# Side-chain changes in a minibinder against a Veillonellaceae zinc-binding protein

The target is a zinc-binding protein from Veillonellaceae.

Target sequence: MEIGEEYERIKKLFDGVDDNQLALVDGAIAEAARLRVELDRLHEIVDKTGLVKIDPNNPLRQKELPVSRMLPKVRANYTNIIFKLAGILGRSVEDEDLGLDEYE

Starting binder sequence: SSRFRLIVILALLGEVARDDDEVLKTVQEIRQMAKAGKSRSEIHKAIMKLKKRFKNNPTVQKWVKFLLRANAHVN

Folding the sequences together gives this model.
């Protein structure tokens, strides 16, 4: 999947959000798309290689492949950027209710 | 403050949960309820069912707090 295609797919999830709010998050949507494409590519590599290289003479001995270190980092970055997108929308809601925070 | 924000937050949780079919299906069902104009009370009950069903999933528990807050402002 191309990054541009993933960007358009993620952006479509924001249908109904006003243009000013969408402009504020556009860069984060683009970054989420890049991270998702990279994460999918790493998953494809893992499907072929596994997370560790196993010693054929001693299966209990394993060596971590570079993809094993990269995958959780990219997944964490992706999860974090998605959570930041949600946080921006949630802060907007919270700001509108500042006078009501005492009763929540 | 619109229902659209709740719908988007639900979509974003679906993106994080794309590799977990049961979570994803449940989240998409709630998102469709919100799109269909279901009441704040009906959506609240659905979010609480999500919380209970996936109580051992830390990501779901973190996002449920977000969802409940967003839903409280829907009208």
């Amino acid at each position: 999947m191309e990054i541009g295609e993933e960007y358009e797919r993620i952006k479509k999830l924001f249908d109904g959000v006003d243009d000013n709010q969408l402009a504020l998050v556009d860069g984060a949507i683009a970054e989420a798309a890049r991270l998702r494409v990279e994460l999918d590519r790493l998953h494809e590599i893992v499907d072929k290689t596994g997370l560790v290289k196993i010693d054929p003479n001693n299966p209990l001995r394993q060596k971590e492949l570079p993809v094993s270190r990269m995958l959780p980092k990219v997944r964490a970055n992706y999860t974090n950027i998605i959570f930041k997108l949600a946080g921006i929308l949630g802060r907007s809601v919270e700001d509108e209710d500042l006078g009501l925070d005492e009763y929540e | 403050s619109s229902r659209f924000r709740l719908i988007v937050i639900l979509a974003l949780l679906g993106e994080v949960a794309r590799d977990d079919d049961e979570v994803l299906k449940t989240v998409q069902e709630i998102r469709q309820m919100a799109k269909a104009g279901k009441s704040r009370s009906e959506i609240h009950k659905a979010i609480m069912k999500l919380k209970k069903r996936f109580k051992n999933n830390p990501t779901v528990q973190k996002w449920v707090k977000f969802l409940l807050r967003a839903n409280a402002h829907v009208n």

Nothing here is measured: every structure and outcome is a computational prediction.

## 1. A11I

Ala11, in the binder's first helix, rests against the target's Leu13. If A11I is introduced, binding is predicted to weaken sharply, so the starting design remains the current lead.

The variant cannot be placed reliably on the target, which leaves no new contacts to examine. A bulky, branched side chain probably does not fit where alanine's methyl group sits.

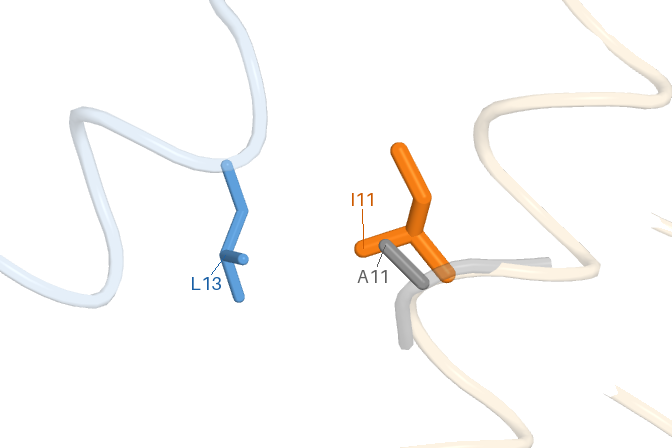
A11I beside target Leu13, with the old side chain in gray, the new one in orange and the target's residues in blue. The close-ups each come from a single predicted structure, whose polar contacts are dashed; only those that persist from model to model count as bonds in the text.

## 2. V8Y

Val8, a turn earlier in the binder, touches the target's Phe14 and Leu89. The prediction is that V8Y leaves binding about the same, and the mutation is dropped.

Tyrosine keeps Phe14, trades Leu89 for target Val17 and hydrogen bonds to the target backbone at Asp15 and Val17. The backbone of binder Glu15 gains a hydrogen bond to target Tyr78, while binder Phe4 leaves target Gly16. These gains and losses may cancel.

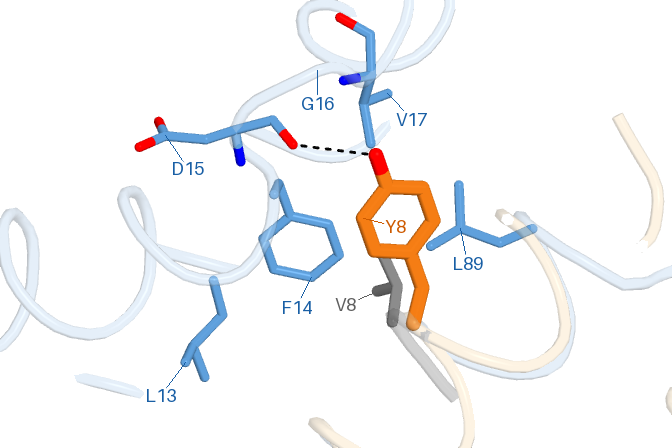
V8Y among target Phe14, Asp15, Val17 and Leu89.

## 3. V16A

Val16, late in the binder's first helix, lies against target Ile82. Relative to the current lead, V16A hardly alters the modelled association, and valine stays.

Alanine still reaches Ile82, suggesting that a small nonpolar group is enough here.

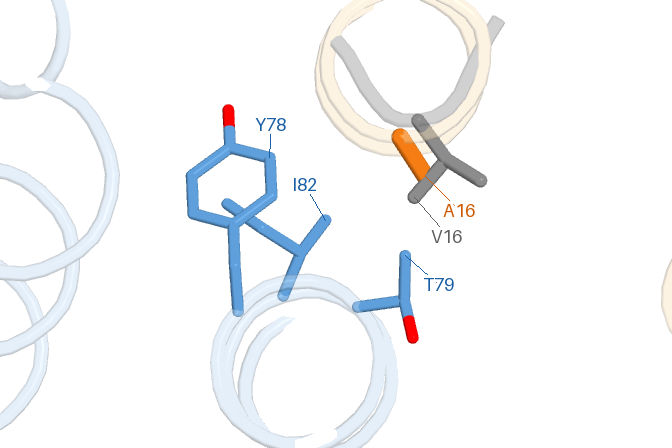
V16A with target Tyr78, Thr79 and Ile82.

## 4. R5T

Arg5, early in the same binder helix, contacts target Leu89 and hydrogen bonds to target Ser92. Applied to this binder, R5T is predicted to benefit binding, and the variant becomes the current lead.

Threonine gives up the hydrogen bond but touches both Leu89 and Val93 of the target. Binder Ile9 also picks up target Ala86, and binder His73 picks up target Glu94. A compact, uncharged residue may suit this nonpolar patch better than a long, charged one.

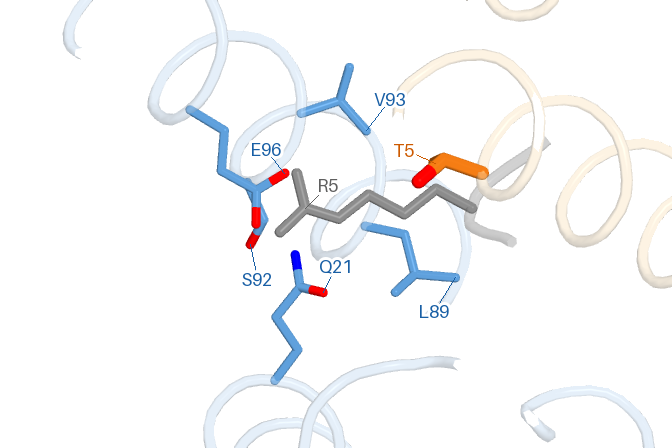
R5T near target Leu89, Ser92 and Val93.

## 5. K62Y

Lys62, in the binder's fourth helix, leans on target Phe83. With K62Y present, the binder's hold is expected to loosen, so lysine stays.

Tyrosine also meets Phe83, but binder Thr5 loses target Leu89, and binder His73 loses target Val93 and Glu94. Accommodating the rigid ring may shift the binder enough to disturb distant contacts.

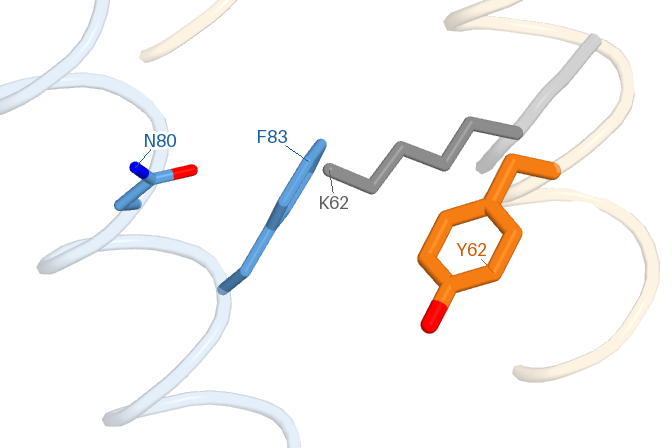
K62Y with target Asn80 and Phe83.

## 6. F66H

Phe66, a turn further along the binder, covers target Ala86 and Gly87 in the current lead. If F66H is introduced, predicted binding stays about the same, and the lead is unchanged.

Histidine contacts target Phe83 instead, apparently an exchange of similar value.

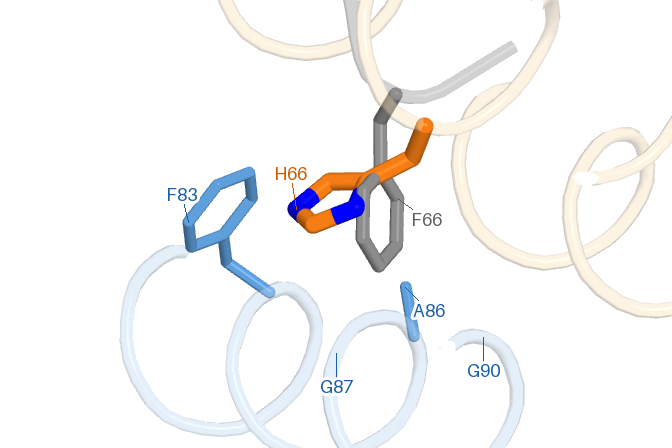
F66H facing target Phe83, Ala86, Gly87 and Gly90.

## 7. R18M

Arg18, in the loop after the binder's first helix, touches target Arg36 and sits close to the positive charges of both that residue and target Arg9. The expectation is that R18M strengthens binding, and it is carried forward.

Methionine settles against the target's Arg36, Leu39 and Tyr78. Binder Glu15 now contacts target Tyr78 and Ile82, hydrogen bonds to that tyrosine and is no longer near the like charge of target Glu6. The contacts that binder Ile9 and His73 gained with R5T disappear. Less repulsion and more nonpolar packing plausibly explain the gain, at least in this sequence context.

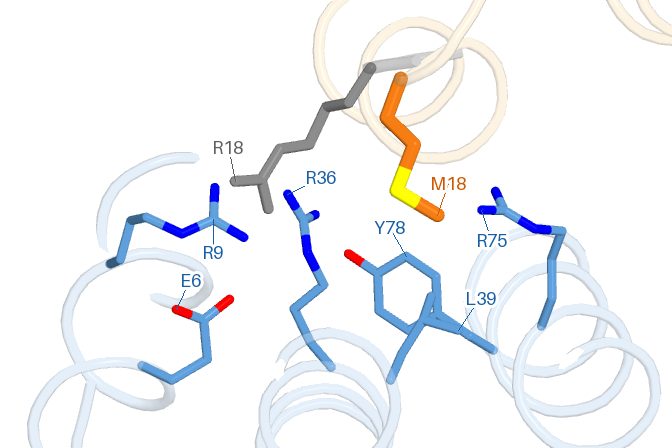
R18M among target Arg9, Arg36, Leu39 and Tyr78.

## 8. K62M

Binder Lys62 still rests on target Phe83. Compared with the current lead, K62M makes little difference to the computed association and is not kept.

Methionine makes the same contact, so the useful part of lysine is probably its hydrocarbon stem rather than its charge.

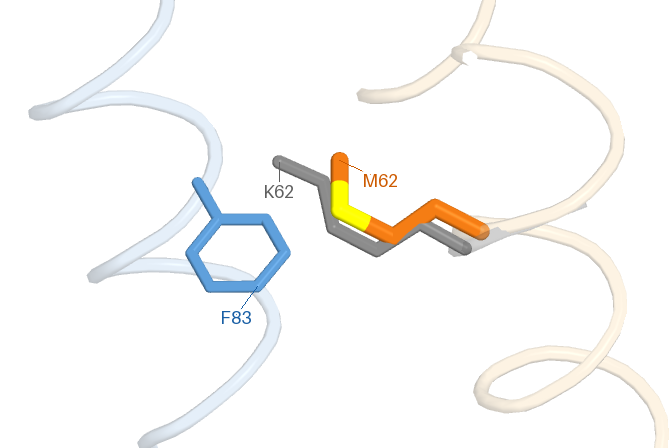
K62M beside target Phe83.

## 9. V16P

Binder Val16 now touches both Thr79 and Ile82 of the target. V16P is predicted to be highly detrimental to binding, and valine is retained.

No dependable arrangement of the complex emerges. Proline lacks a backbone amide hydrogen and restricts backbone geometry, so it may distort the end of the first helix. Because alanine is tolerated, lost side-chain bulk is a less likely cause.

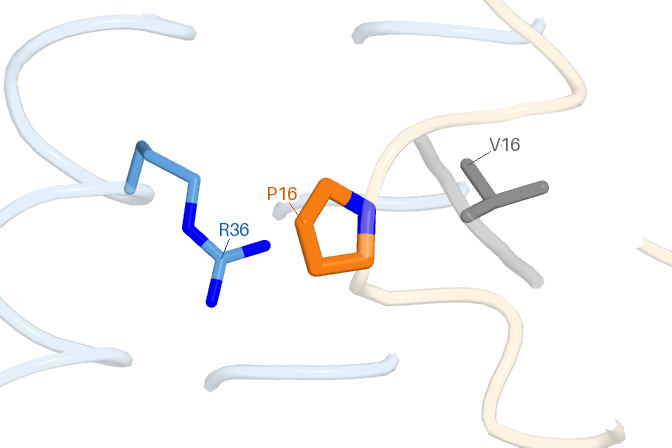
V16P with target Arg36, showing the previous binder superimposed on the new pose.

## 10. H73Y

His73, near the end of the binder's fourth helix, contacts target Val93 and Asp97 and hydrogen bonds to the latter. With H73Y present, the modelled grip holds about steady, and histidine stays.

Tyrosine retains only Val93, which suggests that the bond to Asp97 contributes little.

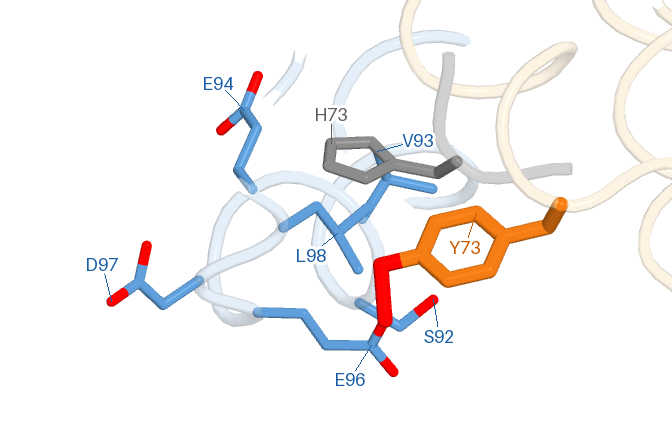
H73Y near target Val93, Glu94 and Asp97.

## 11. F66L

Binder Phe66 at this stage lies against target Phe83 and Gly87. If F66L is introduced, binding is predicted to improve, and this variant takes over as the current lead.

Leucine sits on target Ala86 and Gly87. Binder Ile9 regains Ala86, while binder His73 trades packing against target Asp97 for Glu94. Leucine may fit this shallow stretch of helix better than the flat ring of either phenylalanine or histidine.

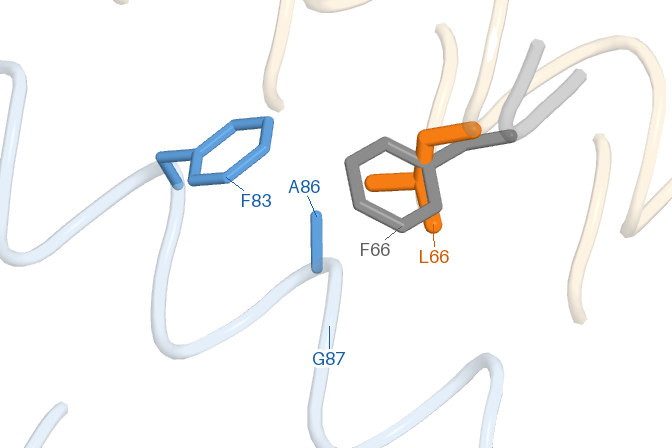
F66L facing target Phe83, Ala86 and Gly87.

## 12. F4I

Phe4, near the start of the binder's first helix, touches Gly16 in a target loop. The prediction is that F4I strengthens binding, so it joins the current lead.

Isoleucine reaches target Val17 as well as Gly16, and binder His73 again nestles against target Asp97. The branched aliphatic side chain probably follows the loop's contour more closely than the ring does.

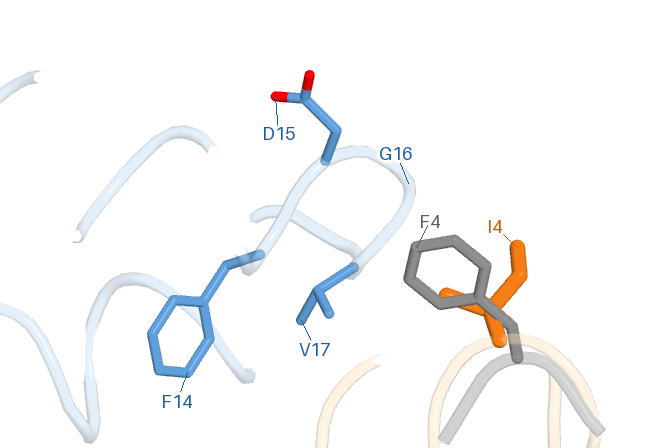
F4I alongside target Phe14, Asp15, Gly16 and Val17.

## 13. H73K

Binder His73 touches target Val93 and Asp97, with its hydrogen bond to Asp97 in place. Relative to the current lead, H73K leaves the predicted association much as it is and is set aside.

Lysine keeps Val93 but forms no salt bridge with Asp97, and binder Val8 loses target Leu13. A nearby opposite charge does not guarantee an ion pair.

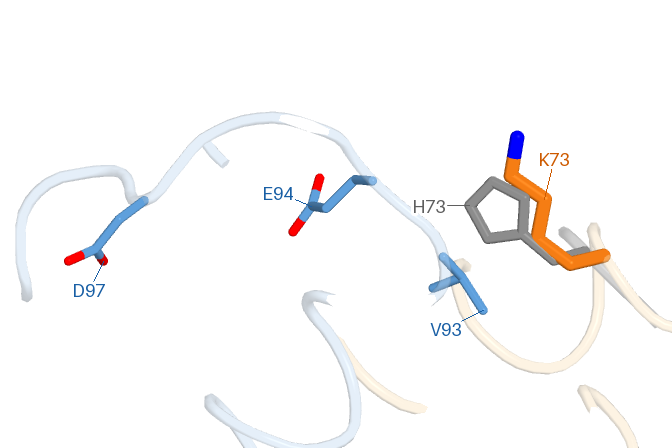
H73K with target Val93, Glu94 and Asp97.

## 14. M18R

Binder Met18 lies against target Leu39 and Tyr78, and M18R restores the starting residue. Applied to this binder, the mutation is predicted to be roughly neutral, so methionine remains.

Arginine again touches the like-charged target Arg36, and binder Glu15 loses its packing and hydrogen bond with target Tyr78. The contacts do not explain why this costs so little. Methionine's earlier advantage may depend on the rest of the binder, which now carries F66L+F4I.

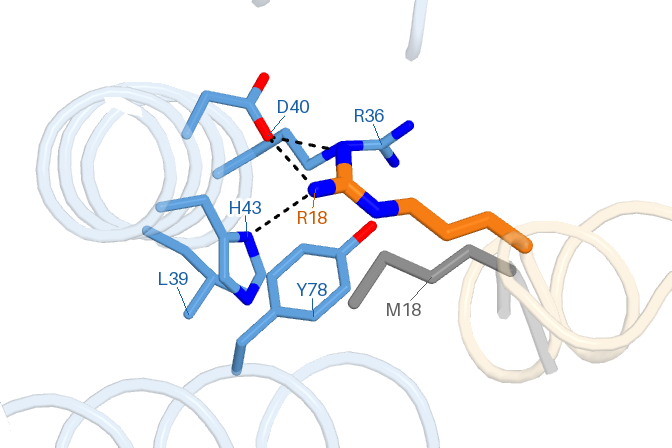
M18R among target Arg36, Leu39 and Tyr78.

## 15. K62L

Binder Lys62 continues to contact target Phe83. With K62L in place, the binder's hold is expected to stay about the same, and the lead does not change.

Leucine preserves that contact. Lysine, methionine and leucine seem to offer comparable nonaromatic surfaces, whereas tyrosine may be too large or stiff.

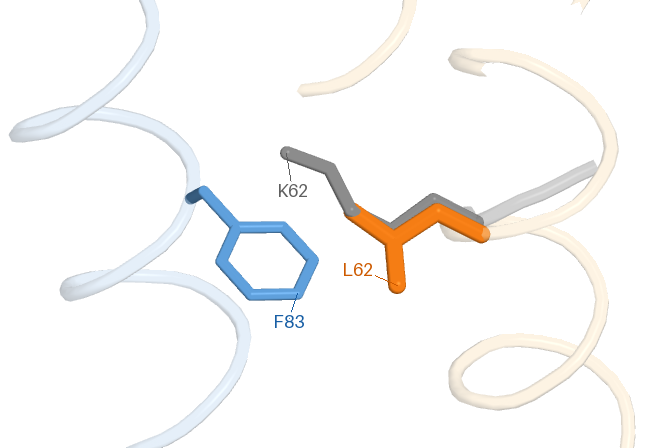
K62L next to target Phe83.

## 16. A70V

Ala70, in the binder's fourth helix, has no consistent contact with the target. If A70V is introduced, computed binding is essentially unchanged, and alanine is kept.

Valine only grazes target Gly90, and binder Arg69 gains a salt bridge to target Glu94. Neither seems to add much, perhaps because water competes for the charged groups and the packing is so light.

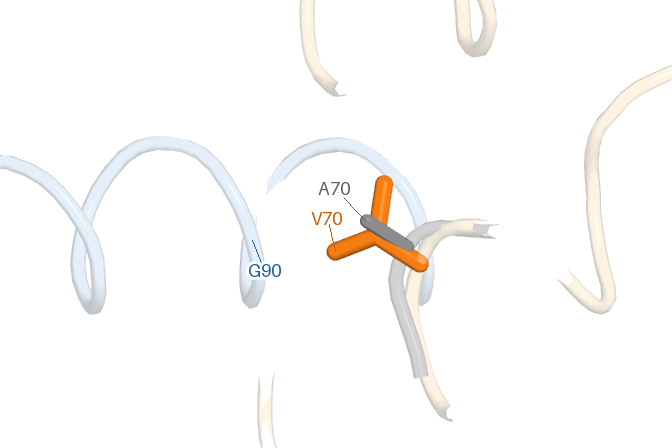
A70V opposite target Gly90.

## The overall best design

The best design carries F4I+R5T+R18M+F66L. It is predicted to bind far better than the start, and its interface is modelled with confidence.

Final binder sequence: SSRITLIVILALLGEVAMDDDEVLKTVQEIRQMAKAGKSRSEIHKAIMKLKKRFKNNPTVQKWVKLLLRANAHVN

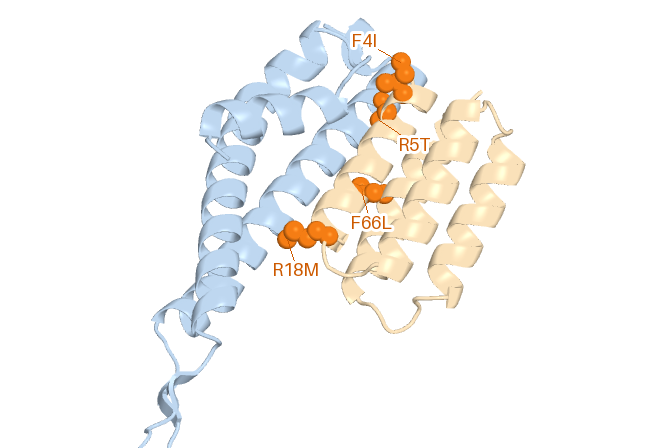
The final complex, with the target in pale blue, the binder in pale orange and the side chains that differ from the start as orange spheres.

## What this target wants from a binder

The predictions favor a largely nonpolar face built from the binder's first and fourth helices. Binder Val8, Leu12 and Trp63 together cover the target's Leu13, Phe14, Ile82, Phe83, Leu85, Ala86 and Leu89, although no variant tests Leu12 or Trp63. Around them, compact side chains fare best: Ile4 against target Gly16 and Val17, Thr5 against target Leu89 and Val93, and Leu66 against target Phe83 and Ala86.

Acidic binder residues meet the target's arginines in the final model, with Glu15 pairing with Arg9 and Arg36, and Asp19 with Arg75. Neither is varied. Between them, binder position 18 favors methionine against target Leu39 and Tyr78, though its edge over arginine appears in only one of two comparisons.

Other binder positions are more forgiving: 8 accepts valine or tyrosine, 16 and 70 accept alanine or valine, 62 accepts lysine, methionine or leucine, and 73 accepts histidine, tyrosine or lysine. The predictions favor keeping position 11 as small as alanine, and they argue against proline at 16 and a bulky ring such as tyrosine at 62.